# Nanobody mutations against a gammaproteobacterial toxin

The target is a toxin from Gammaproteobacteria, possibly a single domain of it.

Target sequence: MTDNTFKLRPKAEADLVSIYQFSLREWGADKAEAYIREINEAFLTLVNNKTLGSDRSYVRPSLRAYYVGSHVVFYKPTVYGVAVIRVLHQSMDYVRHL

Starting nanobody, numbered sequentially: QLQLVETGGGLVKPGGSLRLSCVVSGFPIFLFVMAWVRQAPGKELEWVSSIDAIGGEIYYEDSVKGRFTISTDNAKNTLYLQMSSLKPEDTAVYYCARSEGFGDEYDYWGQGTQVTVSS

Predicted starting complex, target first:
């Protein structure tokens, strides 16, 4: 049995906190929670399909990107599953924020 | 600064009930798997219960199933453990902890609250 999971790097954790807090203010608890669950489902999808995202290795070795909602999940495949590096709004300059 | 503060412990007779609270500051508990872990005198840490609010999943150690209930109030950023039908073997220091995402590893802990079940 493989232990396939994801880990949030510190900046990705901070990204999720910011997304949740913004979503709470703008949309209320129900919609904020639903959006966070949508992002979490994306993480689980990537754990099961580590190459599903687009190759971004020219920015950082092994980096990949996967779109969900209005955000982009930047991640790397690992031996335990995936490492989530950042979760940035799709309008952001990801090179500047990575 | 991250802080987890447990309250609600005390002395209770067998069969009694207590509710433990853990007030969290520094992160929204909704985003993380939260756990109760206990340590009886002279024993190793024992996982008691976990709640994964995002996934909608709740887990209990076998010996507490049906007696303990874990829950959260996300608006108050507070984790609870309702304990009923308490037994002397439940005597321990109870800790609130944040899971690091791998089973029984935890990156932030509270100071603990003492629960003593005795006649």
């Amino acid at each position: 049995m493989t232990d396939n999971t994801f880990k949030l790097r510190p900046k990705a954790e901070a990204d999720l906190v910011s997304i949740y807090q913004f979503s709470l203010r703008e949309w209320g608890a129900d919609k904020a929670e639903a959006y966070i669950r949508e992002i979490n489902e994306a993480f689980l999808t990537l754990v099961n399909n580590k190459t599903l995202g687009s190759d971004r290795s020219y920015v950082r070795p092994s980096l990949r990107a996967y779109y969900v909602g209005s955000h982009v999940v930047f991640y790397k495949p690992t031996v335990y599953g995936v490492a989530v590096i950042r979760v940035l709004h799709q309008s952001m300059d990801y090179v500047r924020h990575l | 600064q991250l802080q987890l503060v447990e309250t609600g412990g005390g002395l209770v007779k067998p069969g009694g009930s207590l509710r433990l609270s853990c007030v969290v500051s520094g992160f929204p508990i909704f985003l993380f798997v939260m756990a109760w872990v206990r340590q009886a005198p002279g024993k190793e840490l024992e996982w008691v219960s976990s709640i994964d609010a995002i996934g909608g999943e709740i887990y209990y150690e076998d010996s507490v199933k049906g007696r303990f209930t874990i829950s959260t109030d996300n608006a108050k950023n507070t984790l609870y453990l309702q304990m009923s039908s308490l037994k002397p073997e439940d005597t321990a220091v109870y800790y609130c902890a944040r899971s690091e995402g791998f089973g029984d590893e935890y990156d932030y802990w509270g100071q603990g609250t003492q629960v003593t079940v005795s006649s």

All structures and binding effects described here are computed, not observed in experiments.

## F102G

After F102G, the binder shows a predicted gain in affinity over the starting design. Its Phe102, in CDR3, rests against Thr5 and Lys7 on a target strand, whereas glycine makes no lasting contact. The contacts alone do not explain the gain, though removing the ring may let the loop settle more comfortably beside the strand. This variant becomes the running best.

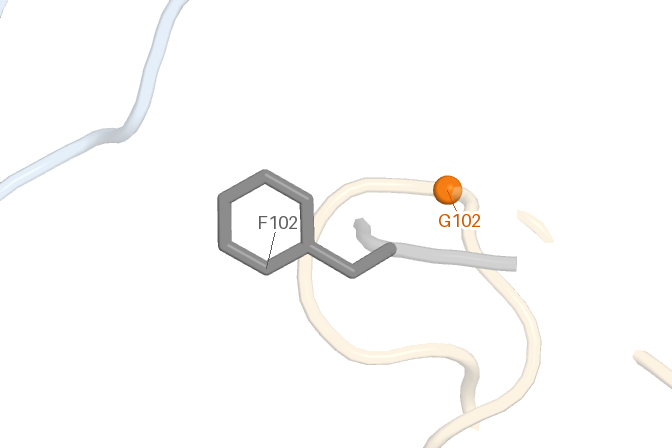
F102G, with the old binder laid onto the new pose, uses gray for the old side chain, orange for the new and blue for target residues, though none is close enough to appear here. Here and below, any dashes link polar atoms that lie close in one sampled model; the text counts only contacts that most of the models share.

## D52R + G55F

Once D52R + G55F is made, the modelled interaction is severely undermined. Neither Asp52 nor Gly55, both in the binder's CDR2, has a steady contact beforehand, and the variant cannot be placed reliably on the target. Either larger side chain could crowd the interface, or the loop may need glycine's flexibility. The pair is not kept.

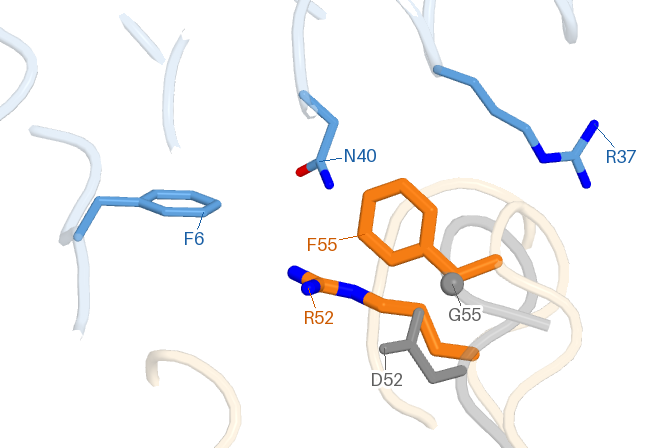
D52R + G55F is laid onto the earlier pose beside target Phe6, Arg37 and Asn40.

## I54V

The mutation I54V brings essentially no change in predicted binding. In CDR2, Ile54 lies against the target's helical residues Ile36, Arg37 and Asn40. Valine, one carbon smaller, gives up the packing against Arg37 but keeps the other two contacts and the backbone hydrogen bond to Arg37. The extra carbon therefore appears dispensable, but with nothing gained, the running best retains Ile54.

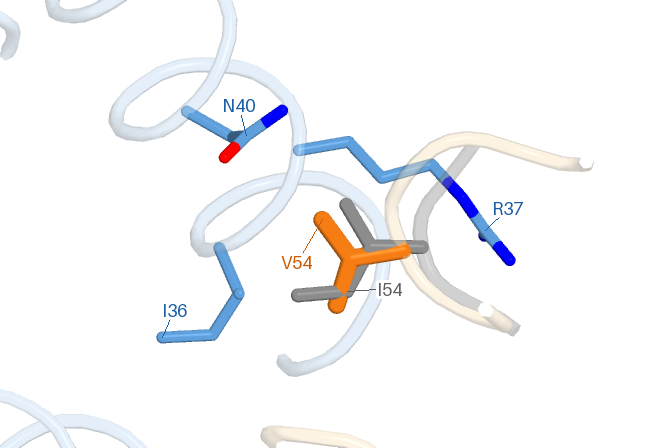
I54V is shown with target Ile36, Arg37 and Asn40.

## F30L + I54V

Variant F30L + I54V is predicted to bind far more loosely than the running best. Phe30, in CDR1, normally sits among target Tyr20, Glu33, Ile36 and Arg37, sharing the last two with binder Ile54. With both side chains reduced, no dependable binding arrangement emerges. Since I54V alone is tolerated, suspicion falls on F30L or on the combination, and the pair is dropped.

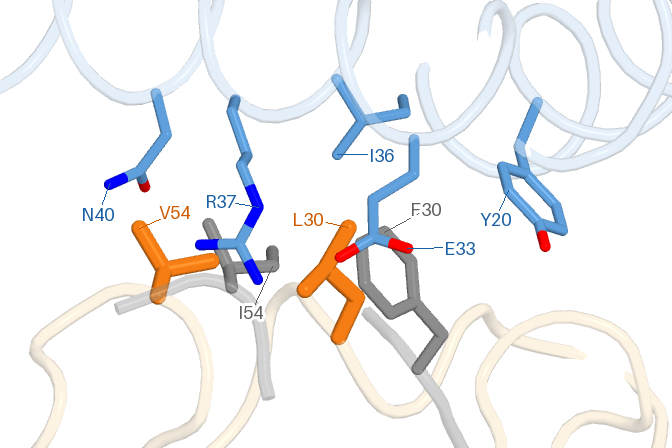
F30L + I54V is shown with target Tyr20, Glu33, Ile36, Arg37 and Asn40.

## F30L

For F30L alone, computed binding shows a large regression from the running best. The binder again has no well-defined position, so losing Phe30 is enough to cause the damage. Leucine is hydrophobic too, but its branched side chain probably cannot replace a flat ring that spans target Tyr20, Ile36 and the neighboring charged residues. Phe30 stays.

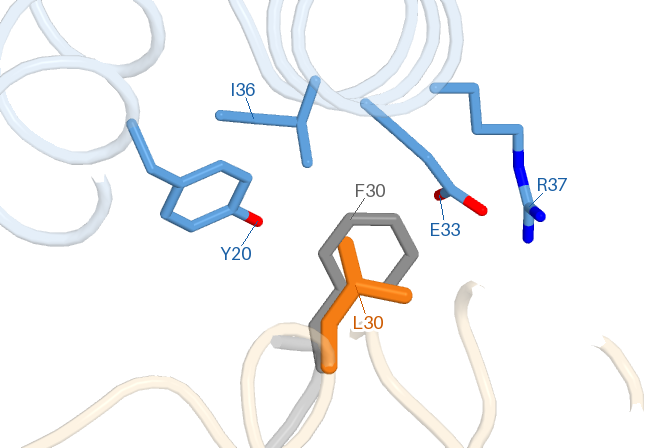
F30L appears among target Tyr20, Glu33, Ile36 and Arg37.

## F30H

With F30H installed, the nanobody is expected to be a far inferior binder. Histidine offers a flat ring to the patch around target Tyr20 and Ile36, yet the complex cannot be modelled with confidence. That ring is smaller and more polar than phenylalanine's. Together with F30L, this suggests that the site needs both aromatic shape and a broad nonpolar surface. The mutation is discarded.

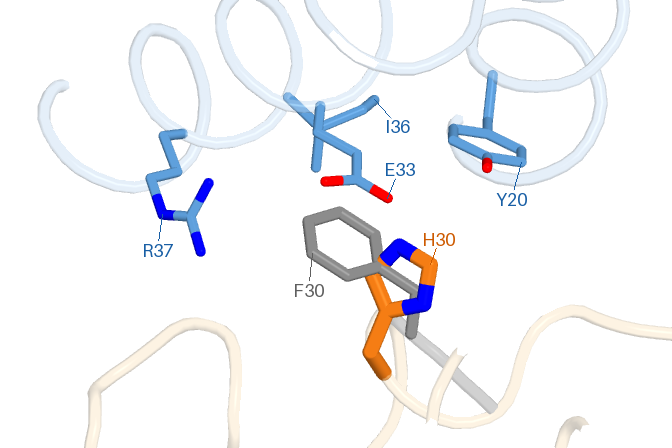
F30H appears among target Tyr20, Glu33, Ile36 and Arg37.

## F30M + A53K

After F30M + A53K, the binder shows a large predicted loss in affinity. Its placement is too uncertain to assign new contacts. Flexible methionine lacks the ring that binder Phe30 sets against target Tyr20. In CDR2, Ala53 hydrogen bonds through its backbone to target Arg37, so lysine could bring like charges together. Either change might be responsible, and neither is carried forward.

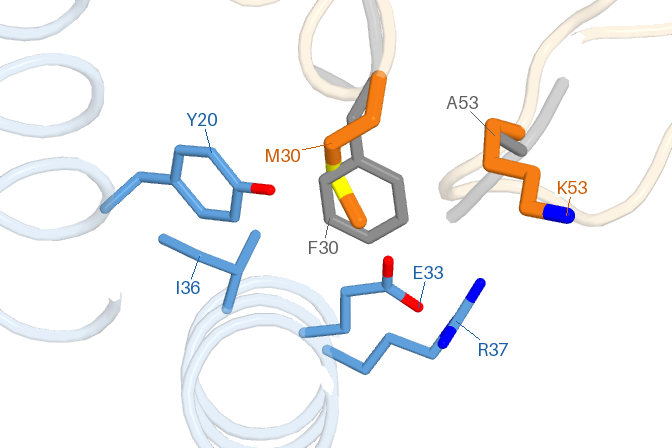
F30M + A53K is shown with target Tyr20, Glu33, Ile36 and Arg37.

## D52R + I54V

Once D52R + I54V is made, the modelled interaction is strengthened. Where binder Asp52 has no steady partner, the longer Arg52 reaches target Phe6, and Val54 lies against target Ile36, Arg37 and Asn40. The backbone hydrogen bonds from binder positions 53 and 54 to Arg37 disappear. Meanwhile, the backbone of Gly101 in CDR3 gains hydrogen bonds to the target's Leu8 backbone and to its Glu13.

Because I54V alone is neutral, D52R probably drives the gain, at least alongside valine. Arginine's long stem and flat tip suit an aromatic partner. The result also makes G55F the likelier cause of the earlier D52R + G55F loss. Both D52R and I54V enter the running best.

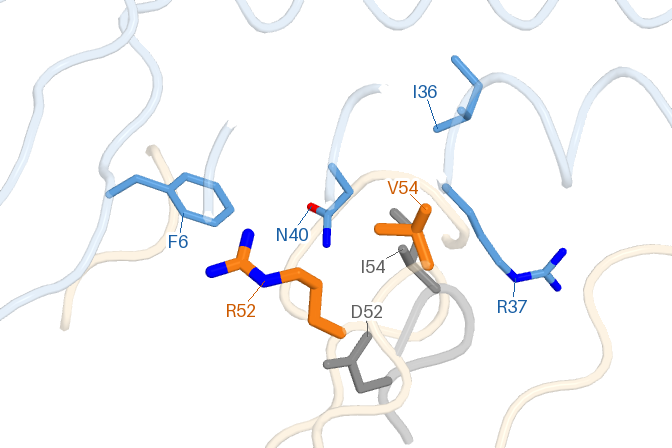
D52R + I54V is shown with target Phe6, Ile36, Arg37 and Asn40.

## G55Y + G101Y

The change G55Y + G101Y brings a steep decline in predicted binding. Beforehand, binder Gly55 only grazes target Asn40, while Gly101 makes the backbone bonds to target Leu8 and Glu13. With two tyrosines, no reliable complex forms in the model. The rings may obstruct close approach or distort the loops, but their effects cannot be separated. Both glycines stay.

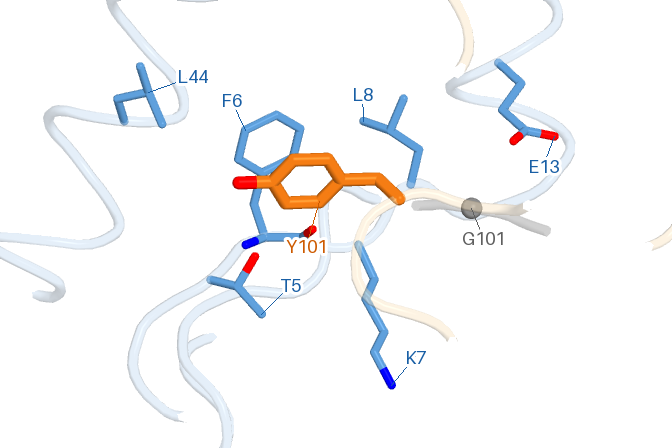
G101Y is laid onto the earlier pose near target Thr5, Phe6, Lys7, Leu8, Glu13 and Leu44.

## L31I + G101F

Variant L31I + G101F is predicted to bind more loosely than the running best. Leu31, in CDR1, touches target Leu16, Val17, Tyr20 and Ile36. Isoleucine, which branches nearer the backbone, keeps only Leu16 and Val17. Binder Phe101 leans on target Leu8 but lacks glycine's backbone bonds. A new hydrogen bond from binder Arg52 to target Asn40 apparently does not make up for these losses, and the pair is set aside.

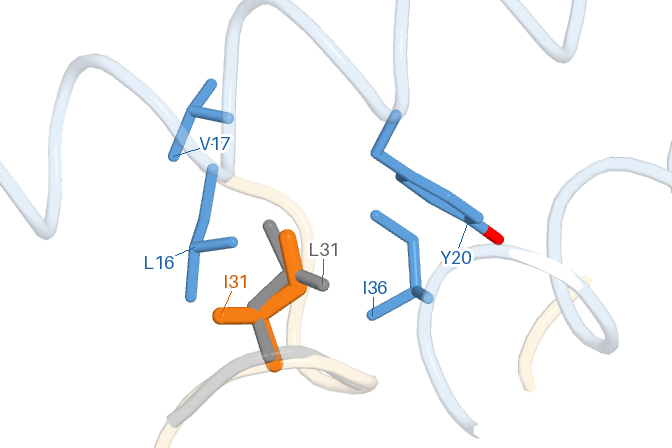
L31I is shown with target Leu16, Val17, Tyr20 and Ile36.

## E57S + G101V

For E57S + G101V, computed binding falls far below the running best. In CDR2, serine loses the glancing contact of Glu57 with target Asn40. Binder Val101 touches target Phe6 instead of bonding to Leu8 and Glu13, and binder Arg52 again gains a hydrogen bond to Asn40. The lost backbone bonds are a plausible cause, although removing the charge at position 57 may contribute. Neither mutation is kept.

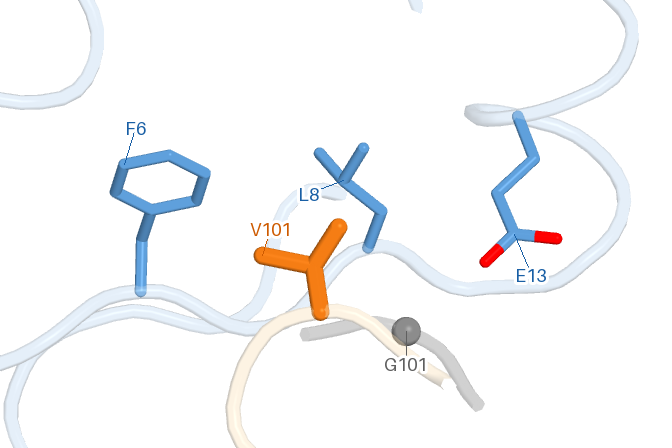
G101V is shown with target Phe6, Leu8 and Glu13.

## R98N + S99H

With R98N + S99H installed, the nanobody is expected to be a much poorer binder. Both CDR3 residues only brush target Glu13 in the running best, although Arg98 forms a salt bridge with it in the starting design. Such light contacts do not explain why the variant has no trustworthy placement. Lost positive charge or an altered loop shape could matter. Arg98 and Ser99 remain.

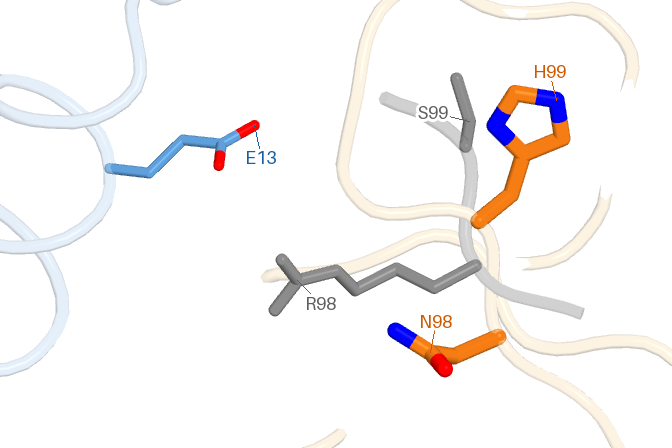
R98N + S99H is shown beside target Glu13.

## F32H + R52F

After F32H + R52F, the binder shows a large loss in predicted affinity. In the running best, Phe32 of CDR1 covers target Glu13 and Val17, and binder Arg52 meets target Phe6. The variant's binding geometry is unresolved. Histidine may be too polar for Val17, and phenylalanine lacks arginine's reach and charge, but neither effect is isolated. The pair is rejected.

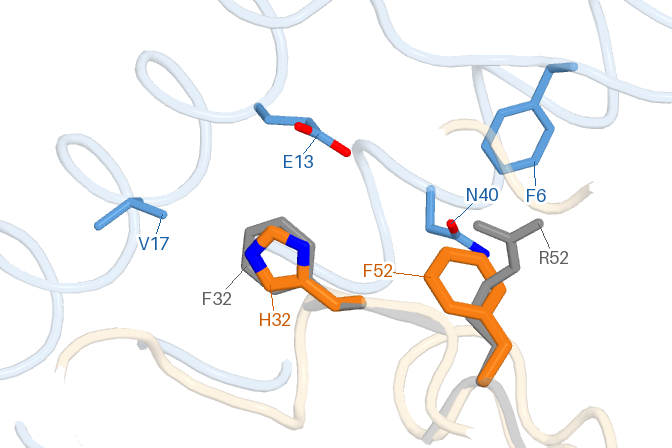
F32H + R52F is laid onto the earlier pose with target Phe6, Glu13, Val17 and Asn40.

## L31F + S99K

Once L31F + S99K is made, the modelled interaction is greatly weakened. Binder Phe31 keeps target Leu16 and Ile36 but exchanges Val17 and Tyr20 for Phe6, Leu8, Asn40 and Phe43. Binder Lys99 loses serine's faint contact with target Glu13.

The whole binder shifts, separating its Pro28, Phe30 and Val54 from target Val17, Tyr20 and Ile36, respectively. Its Gly26 backbone and Arg52 gain hydrogen bonds to target Gln21 and Asn40, and its Phe27 meets Val17. The larger ring may win its new contacts by displacing better ones, though S99K could share the blame. Neither is retained.

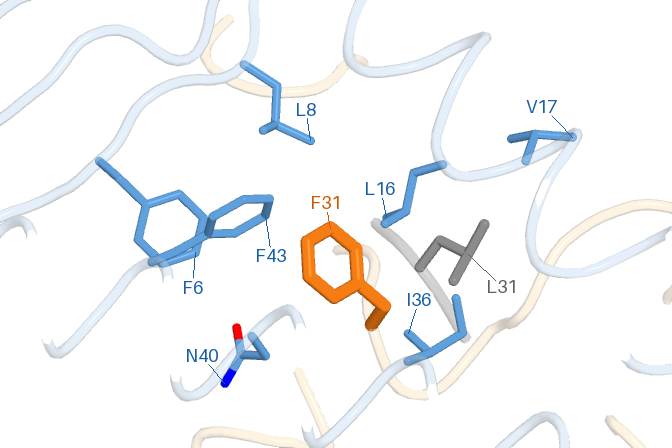
L31F is shown with target Phe6, Leu8, Leu16, Val17, Ile36, Asn40 and Phe43.

## V54M + E100R

The change V54M + E100R brings an improvement in predicted binding. Binder Met54 keeps target Ile36 and Asn40 and trades Arg37 for Leu16, as might suit a longer, flexible nonpolar chain. Binder Ala53 regains its backbone hydrogen bond to Arg37.

In CDR3, Arg100 only skims target Glu13, as Glu100 does, but the charge reversal may replace repulsion with attraction. Packing, charge or both could account for the gain, and both mutations join the running best.

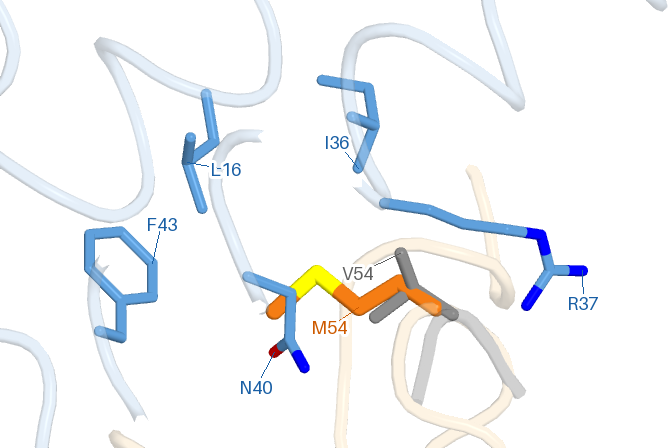
V54M is shown with target Leu16, Ile36, Arg37, Asn40 and Phe43.

## P28L + G101S

Variant P28L + G101S is predicted to bind much more loosely than the running best. In CDR1, Leu28 adds target Leu16 and Ile36 to proline's contacts with Val17 and Tyr20. The binder shifts, however: its Leu31 leaves Tyr20, and its Phe32 leaves target Glu13 and Val17. Binder Ser101 loses glycine's backbone bonds and has no steady contact. Leucine may intrude on its neighbors' site, or even a small side chain may disturb position 101. The pair is dropped.

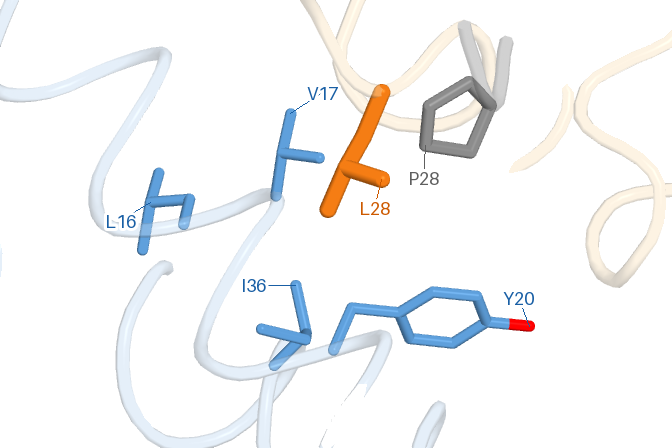
P28L is shown with target Leu16, Val17, Tyr20 and Ile36.

## R52Y

For R52Y, computed binding shows a large regression from the running best. Binder Arg52 lies against target Phe6, but the tyrosine variant finds no convincing position. This single mutation suggests that a rigid, neutral ring cannot substitute for arginine's flexible reach or charge, consistent with the variant containing R52F. Arg52 stays.

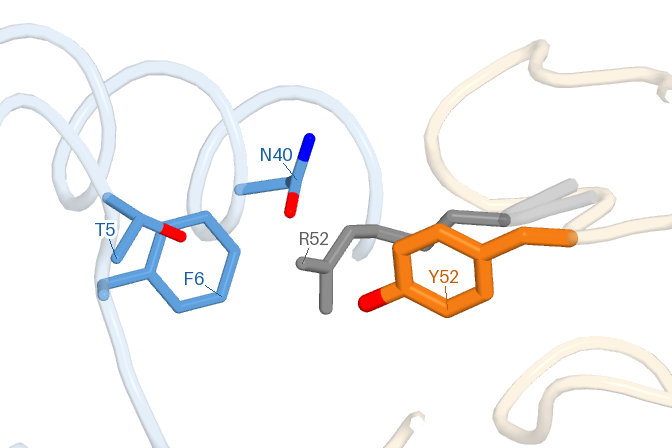
R52Y is shown with target Thr5, Phe6 and Asn40.

## D52R + I54M + E100R + F102G

The best design overall carries these mutations relative to the start, with position 54 passing through valine. It is predicted to bind far better than the starting nanobody, and its interface is modelled with confidence.

Final sequence: QLQLVETGGGLVKPGGSLRLSCVVSGFPIFLFVMAWVRQAPGKELEWVSSIRAMGGEIYYEDSVKGRFTISTDNAKNTLYLQMSSLKPEDTAVYYCARSRGGGDEYDYWGQGTQVTVSS

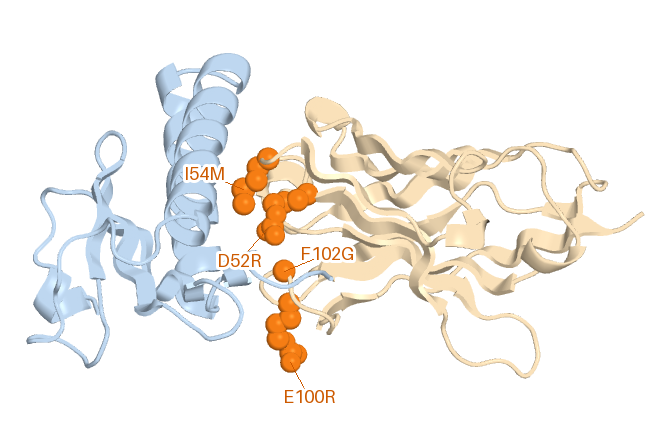
The final complex shows the target in pale blue, the binder in pale orange and the side chains that differ from the start as orange spheres.

The predictions favor a nonpolar CDR1 face of Pro28, Phe30, Leu31 and Phe32 against the target's helical surface around Leu16, Val17, Tyr20 and Ile36. The evidence is firmest for binder Phe30, where leucine and histidine each cause a large predicted loss alone. Support for the other three comes from paired mutations.

In CDR2, they favor arginine at 52 against target Phe6, alanine at 53 with its backbone bonded to target Arg37, and a nonpolar chain at 54, with methionine in the best combination. In CDR3, they favor glycine at 102 and at 101, whose backbone bonds to target Leu8 and Glu13. Every variant replacing Gly101 fares worse, though each carries a second mutation. Positive charge near Glu13 may help, and binder Asp107 still places a negative charge close to it, with untested consequences.

The predictions argue against aromatic residues at binder position 52 and, less directly, against bulky rings at 55 or replacing Arg98 and Ser99 together. They also counsel caution with larger side chains at 28 and 31, where added contacts come with a shifted binder and the loss of established CDR1 packing.